A phenylalanine on a helix of GrpE, a little way past a short loop, is the landmark of this binding site. Its ring lies near one end of a long, largely hydrophobic surface with charged residues along the edges. The target is the GrpE protein of Acholeplasmataceae, possibly only one domain of it, and the binder is a 64-residue minibinder with two helices.

Target sequence: MDEKDINNKEEIDLNETKVKEETKEDKKQAKKHKKDNLEIEKLTEEVKLYKESYLKSLAELENFKKRMNEEKIRDRKYAASNLITDLLMPLDQLKKVVEMETTDDKLKNFLIGFKMINDKIFDVLKDDGLNEIKSLNEKFDPNYHYAVEKENNKEKENGIVIEVIQNGYMYKDRILRPAMVKVNEWSENNNE

Starting binder: SKKNKEKIKKLKKIRKDAKEQEKALKKAKSKKEGKEIQSILRIGLKRFIRLLEKLIKILEKQMK

Co-folded model of the target and the binder:
Amino acid sequence: MDEKDINNKEEIDLNETKVKEETKEDKKQAKKHKKDNLEIEKLTEEVKLYKESYLKSLAELENFKKRMNEEKIRDRKYAASNLITDLLMPLDQLKKVVEMETTDDKLKNFLIGFKMINDKIFDVLKDDGLNEIKSLNEKFDPNYHYAVEKENNKEKENGIVIEVIQNGYMYKDRILRPAMVKVNEWSENNNE
Amino acid sequence: SKKNKEKIKKLKKIRKDAKEQEKALKKAKSKKEGKEIQSILRIGLKRFIRLLEKLIKILEKQMK
């Protein structure tokens, strides 16, 4: 047996082993690279989902802030509304009293002074947004008027306000009290 | 705001004038017929002053 044959066998075996080791290493690297790409794709999708959820939450928060600010502005706008409504009846009653006639000169001076005070209050309320509802000679509108008396006068327009019994008021955009009115009401069908 | 401060100042002056009138009316000694009108005015002024005080309070809270 020649040593030459043993050496040739070892050389062949070494070459085959080296080729096998390189192929195994390339497969291991390809498998690791594929696994890393799948993990990157998974993490990328998770980041996208969190980003979308975050943007949705920011939009919801902004919408909530907008609604809360609008509500706050509205609440401030009408804060005095209920108290101004409660003032209207006393002011009407006092207006009637200050228009009473008397021969007592001292009392007459008090009535004049009190009328001035009453007028000054209405001026402040008017500057704050109190407005009288237009009623006389207007078309009756149940949103603004309350009919307490009726007249049947066919010579006048049907459904018109012909007398204001008690003034109505608005405060800014809100009705505080409808006007109490007398309306003209008749029917063209003449059925009574 | 400055407009609300001006409104409060005006309302406080009106309240002061109404209180002065009520005090003067209380001191005034009227003949028999004038006493009824005087009584109605005093009751009205006291109610009016009370409502003014409530309105001033609401406006002052709005400034805080």

The binder's first helix runs along the target from Asp128 to that phenylalanine, Phe110, while its second helix stretches from the target's Met100 to Ala79. Each variant is built on the best design so far, the incumbent, and compared with it. Every structure here, and every gain, loss or tie, is a computational estimate rather than a measurement.

## Variant 1: Glu22→Leu/Leu51→Lys

The binder's Glu22, in the first helix, has no steady contact with GrpE, while Leu51, in the second, rests against the target's Leu87 and Pro90. The double swap is predicted to strengthen binding greatly and becomes the incumbent.

Leu22 still makes no lasting contact. Lys51 keeps the target's Leu87 and reaches Asp86, while the binder's Phe48 picks up Leu87 and its Leu55 picks up Ile84. Lysine plausibly suits this border, offering a hydrocarbon stem to the leucine and a positive tip near the aspartate, though neither swap is tested alone.

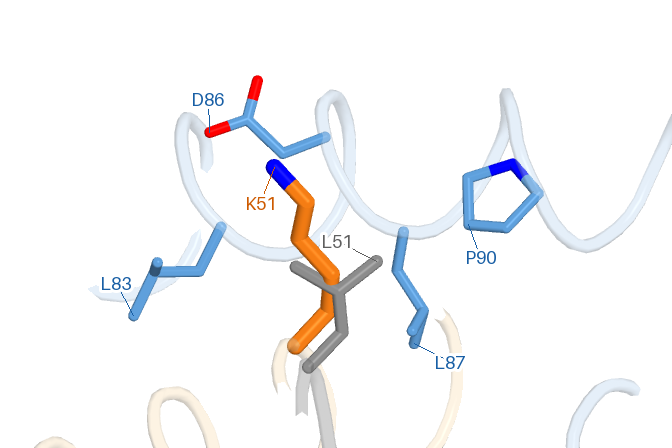
Leu51→Lys beside the target's Leu83, Asp86, Leu87 and Pro90, with the old side chain gray, the new one orange and target residues blue. Throughout, dashed lines are the polar contacts of just the one model drawn; the description keeps to bonds found in a majority of the models.

## Variant 2: Gln21→Glu/Ile37→Ala

Gln21 of the binder lies against the target's Ile117, and Ile37, early in the second helix, touches Met100 and Leu107. By the model, this variant is far less likely to bind, so the incumbent stays.

No reliable pose emerges from which to read contacts. Alanine would shorten a hydrophobic contact and glutamate would put charge beside an isoleucine, so either could contribute.

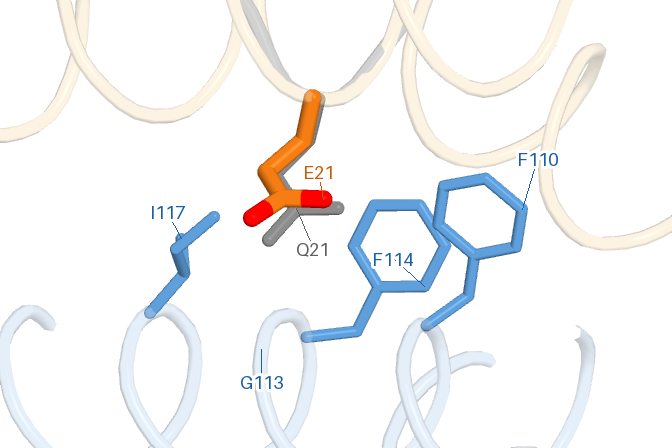
Gln21→Glu with the target's Phe110, Gly113, Phe114 and Ile117.

## Variant 3: Gln21→Glu

Here the binder's Gln21, the neighbor of the target's Ile117, changes alone. The variant underperforms by a wide margin in silico and is dropped.

Glu21 touches the target's Phe114 as well as Ile117, while the binder's Ile40 loses Val97. A carboxylate may be costly beside these nonpolar residues, at least in this sequence context. The swap suffices for a large loss here, so the previous result says little about Ala37.

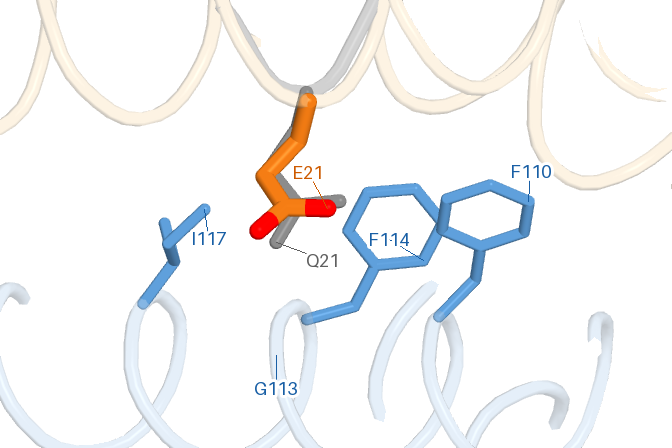
Gln21→Glu as a single swap, near the target's Phe110, Gly113, Phe114 and Ile117.

## Variant 4: Gln62→Met

Near the binder's C-terminus, Gln62 only grazes the target's Arg76 and Ala79. Predicted binding is essentially unchanged with methionine, and the incumbent stands.

Met62 brushes the same residues just as lightly. A more hydrophobic side chain probably gains little where it has so little surface to cover.

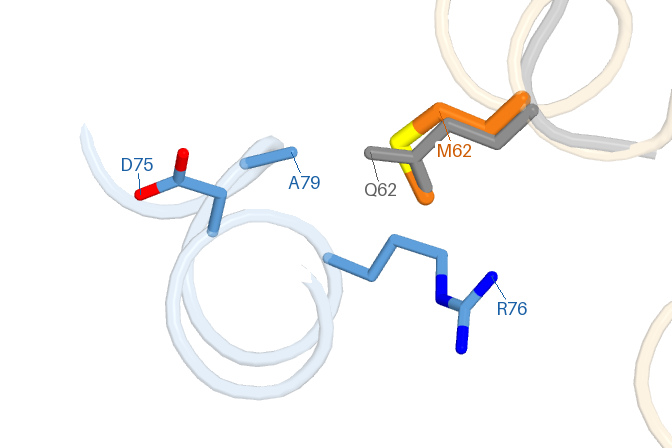
Gln62→Met beside the target's Asp75, Arg76 and Ala79.

## Variant 5: Ile14→Trp/Leu25→Phe

Both positions lie in the binder's first helix, Ile14 against the target's Lys120 and Ile121, and Leu25 against Phe110. Together the swaps are predicted to weaken binding sharply, and neither is kept.

The model cannot place this variant with confidence. Larger, rigid rings may hold the helix away from a surface that the aliphatic residues already fit, but which swap matters more is unknown.

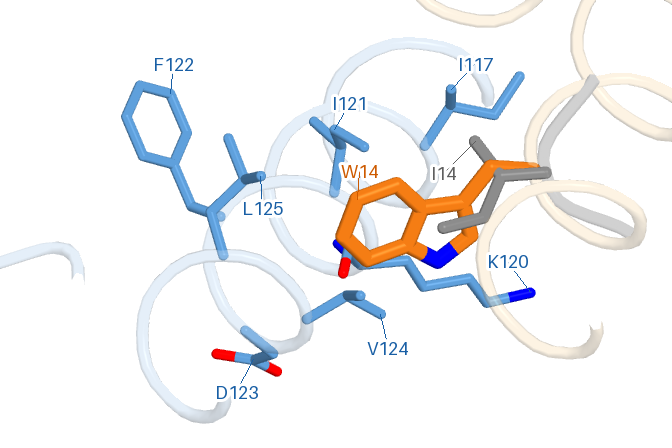
Ile14→Trp, with the variant laid onto the earlier design's pose, near the target's Ile117, Lys120, Ile121 and Val124.

## Variant 6: Lys7→Asn/Asp17→Tyr

The binder's Lys7 forms a salt bridge with the target's Asp128, while Asp17 forms one with Lys120 and also touches Ile117. In silico, the variant badly underperforms the incumbent, which remains in place.

Again there is no dependable pose. Both replacements are neutral, so the first helix gives up its salt bridges together and takes on a bulky ring. Either could explain the loss, and this pair cannot show that a particular bridge is essential.

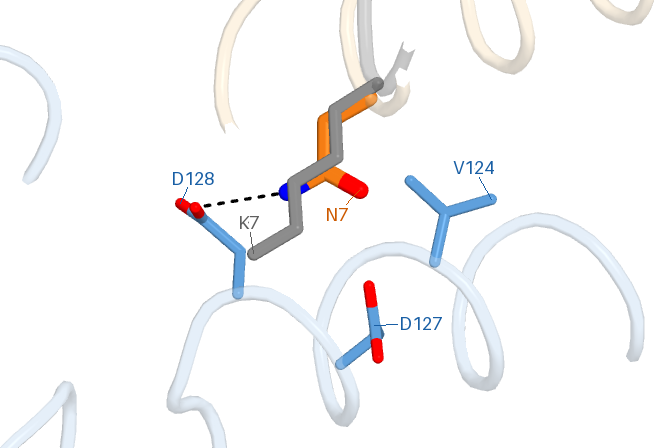
Lys7→Asn near the target's Val124, Asp127 and Asp128.

## Variant 7: Ser30→Ala/Phe48→Tyr

Ser30, in the binder's loop, makes glancing contact with the target's Asp104. Phe48 sits at the center of the interface among the target's Leu87, Leu91, Ile117 and Ile121. The model makes this variant much less likely to bind, and it is set aside.

Its placement is too uncertain to interpret. Tyrosine is the natural suspect, since its hydroxyl would enter a hydrophobic pocket where it may find no partner, but an effect of Ala30 on the loop cannot be excluded.

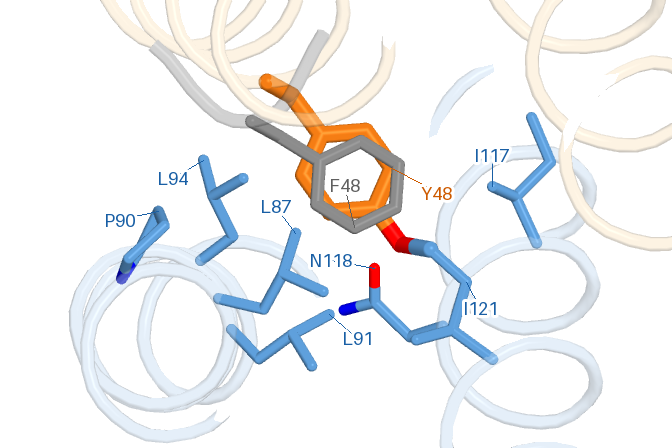
Phe48→Tyr among the target's Leu87, Pro90, Leu91, Leu94, Ile117 and Ile121.

## Variant 8: Arg47→Asp

Arg47, in the binder's second helix, has only a faint hold on the target's Pro90 and Gln93. With aspartate there, the variant outperforms the incumbent in silico and replaces it.

Asp47 settles against Pro90. The binder's Lys51 now also touches that proline and hydrogen-bonds to the backbone of the target's Asp86, while Gln62 comes to rest on Arg76. Positions 47 and 51 are one helical turn apart, so exchanging a positive neighbor for a short negative one may help to position Lys51.

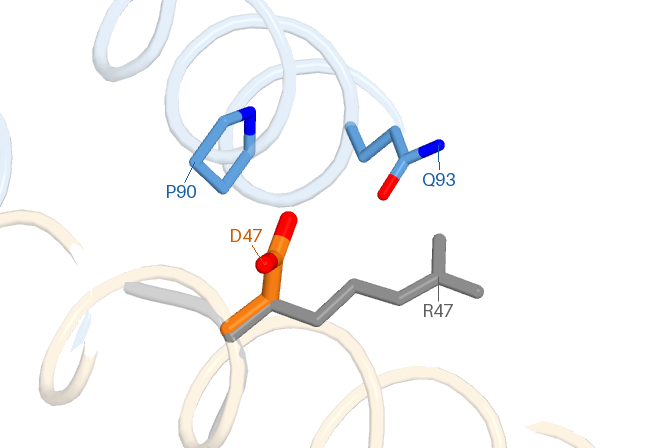
Arg47→Asp beside the target's Pro90 and Gln93.

## Variant 9: Gln62→Ser

In the new incumbent, the binder's Gln62 lies against the target's Arg76 and hydrogen-bonds to its backbone. Shortening it to serine leaves the modelled chance of binding about where it was, so the swap is not adopted.

Ser62 scarcely reaches Arg76 and the hydrogen bond disappears, while the binder's Leu55 gains contact with Leu83. A hydrogen bond at the exposed end of a helix competes with water, which may be why this one seems dispensable.

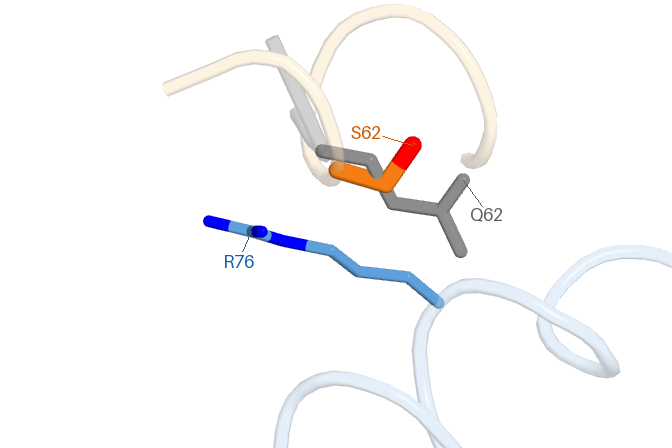
Gln62→Ser next to the target's Arg76.

## Variant 10: Leu41→Tyr/Lys54→Arg

The binder's Leu41 nestles among the target's Val97, Leu111 and Phe114, and Lys54 leans on Leu83. This variant ties with the incumbent in silico, and neither swap carries forward.

Tyr41 gives up Val97, keeps Leu111 and Phe114, and adds Leu94 and Phe110, with a hydrogen bond to the Phe110 backbone. Arg54 stays on Leu83, and the binder's Gln21 gains Gly113. The pocket seems able to house a ring whose hydroxyl finds a partner, but the extra contacts bring no predicted advantage.

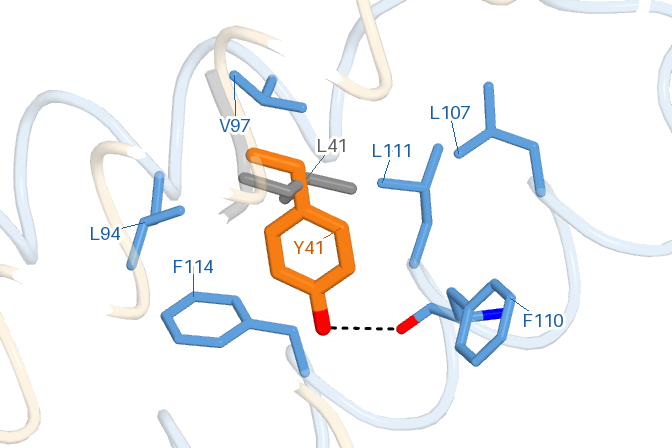
Leu41→Tyr among the target's Leu94, Val97, Leu107, Phe110, Leu111 and Phe114.

## Variant 11: Ile40→Met/Ile58→Phe

Toward opposite ends of the binder's second helix, Ile40 touches the target's Val97 and Ile58 touches Leu83. The model finds this variant more likely to bind, and it takes over as incumbent.

Met40 retains Val97 and extends to Met100, while Phe58 spreads across Ala79, Ala80 and Leu83. The binder's Lys54 loses Leu83, and Gln62 loses its backbone hydrogen bond. Both swaps appear to cover more nonpolar surface, with the small target alanines leaving room for a ring, although the credit cannot be divided.

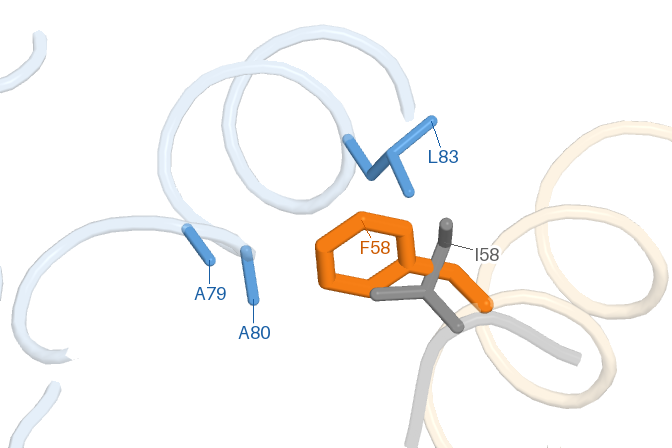
Ile58→Phe against the target's Ala79, Ala80 and Leu83.

## Variant 12: Arg42→Glu/Gln62→Met

The binder's Arg42 has no consistent target contact, and Gln62 is again only skimming Arg76 and Ala79. The pair makes no appreciable difference to predicted binding, leaving the incumbent as it is.

Glu42 remains out of contact, and Met62 lies against the target's Arg76. With methionine and serine both giving ties, position 62 looks permissive, probably because it sits at the fringe of the site.

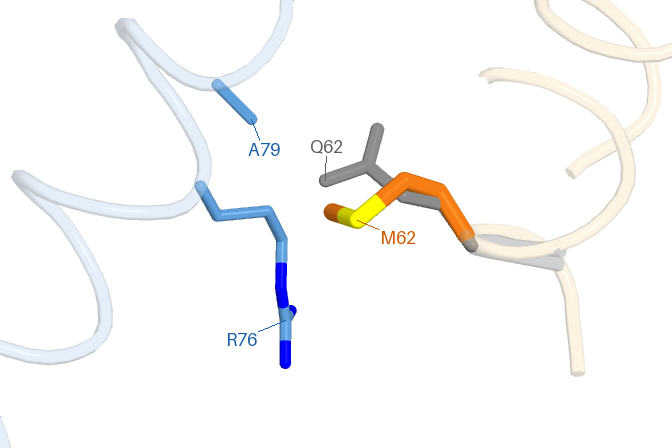
Gln62→Met near the target's Arg76 and Ala79.

## Variant 13: Lys7→Leu/Gln21→Glu

The binder's Lys7 holds its salt bridge to the target's Asp128, and Gln21 rests on Ile117. By the model, the variant is about as likely to bind as the incumbent, which is retained.

Leu7 touches Asp128 without a salt bridge, and Glu21 again meets Phe114 and Ile117. The binder's Ile14 gains Val124, and its Ala18 gains Ile117. Glu21 makes the same contacts as in variant 3, so they do not explain why it is tolerated now. Leu7 may compensate, or the swaps adopted since then may make the interface more forgiving. Either way, the Lys7 salt bridge is not indispensable here.

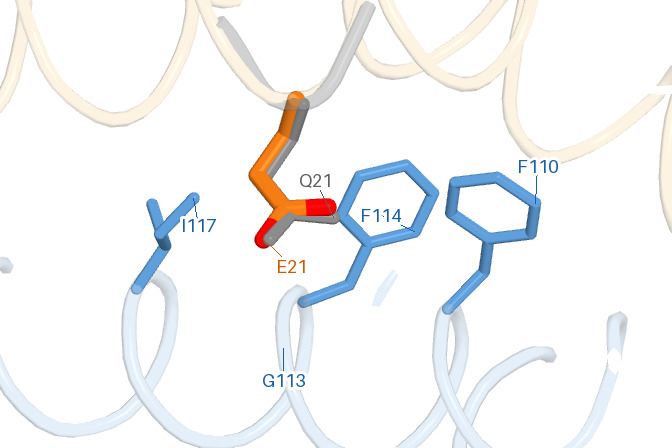
Gln21→Glu in the updated binder, with the target's Phe110, Gly113, Phe114 and Ile117.

## Variant 14: Leu11→His

Leu11, early in the binder's first helix, sits against the target's Val124. Histidine is predicted to weaken binding and is not kept.

His11 makes only marginal contact with Val124, Leu125 and Asp128. The rest of the helix changes partners: Lys10 forms a salt bridge with the target's Asp127, Ile14 trades Lys120 for Val124, and Gln21 gains Phe110 as Ala24 and Ala28 lose it. A polar ring probably fits the valine less well than leucine does, shifting the helix enough to loosen its far end.

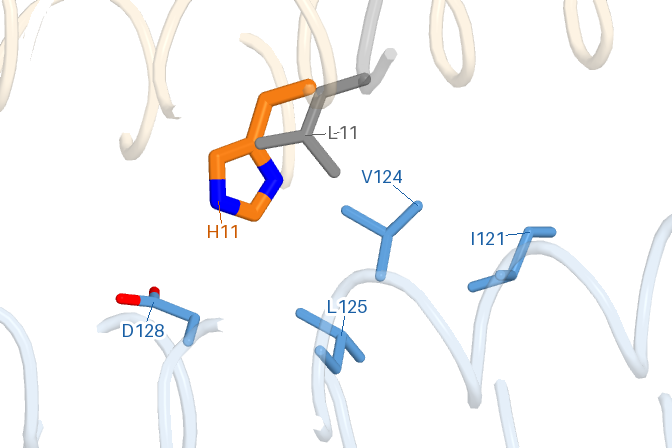
Leu11→His near the target's Ile121, Val124, Leu125 and Asp128.

## Variant 15: Ile37→Met/Lys51→Arg

The binder's Ile37 contacts the target's Met100 and Leu107, while Lys51 lies along Asp86, Leu87 and Pro90 and hydrogen-bonds to the Asp86 backbone. In silico the result is a draw, and the incumbent holds.

Met37 keeps Leu107 and exchanges Met100 for Val97, Thr102 and Leu111. Arg51 preserves the lysine's interactions and adds Met89. Elsewhere, the binder's Gln21 gains Gly113, Gln38 gains Leu107 and Leu52 gains Leu87, but Leu45 loses Phe114. Each swap conserves the character of its position, which may explain the even result.

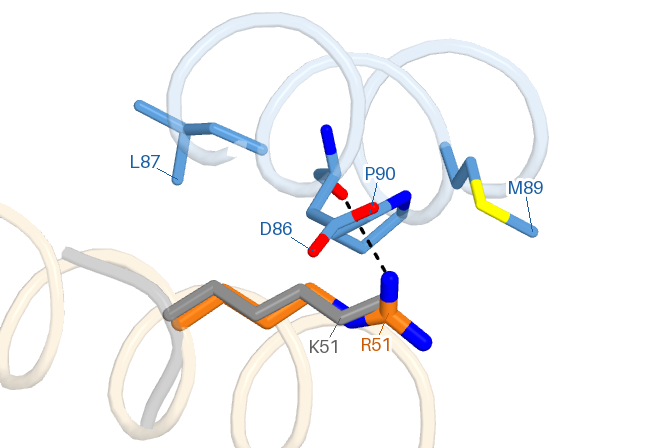
Lys51→Arg alongside the target's Asp86, Leu87, Met89 and Pro90.

## What this GrpE surface favors

The best design overall is variant 11, carrying Glu22→Leu/Ile40→Met/Arg47→Asp/Leu51→Lys/Ile58→Phe. It far outperforms the starting binder in silico, and its interface is predicted with confidence.

Final binder: SKKNKEKIKKLKKIRKDAKEQLKALKKAKSKKEGKEIQSMLRIGLKDFIRKLEKLIKFLEKQMK

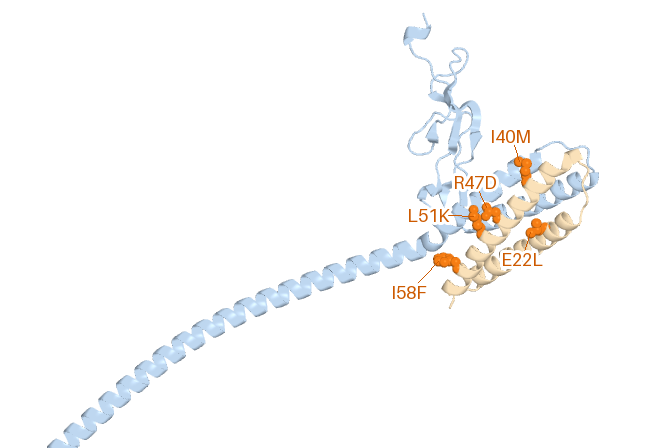
The final complex, with the target pale blue, the binder pale orange and the side chains that differ from the start shown as orange spheres.

The predictions favor a hydrophobic stripe along the binder's second helix, centered on Phe48 among the target's Leu87, Pro90, Leu91, Ile117 and Ile121. Nonpolar residues at binder positions 37, 41, 45 and 55 flank it, and the pair Met40 and Phe58 extends coverage toward the target's Met100 and alanines. At the edge, the model prefers a short, acidic Asp47 to arginine, next to a long, basic residue at 51 that reaches the target's Asp86.

On the first helix, the predictions favor keeping aliphatic side chains: Leu11 on the target's Val124, Ile14 on Ile121 and Leu25 on Phe110. Glutamine is the safer choice at binder position 21, where the cost of glutamate depends on context. Histidine at 11 is disfavored on its own. Rings at 14 and 25, Asn7 with Tyr17, and Tyr48 with Ala30 are best avoided too, though each was tested only as a pair. Binder position 62 tolerates varied side chains, and none of the replacements tried there offers a predicted gain.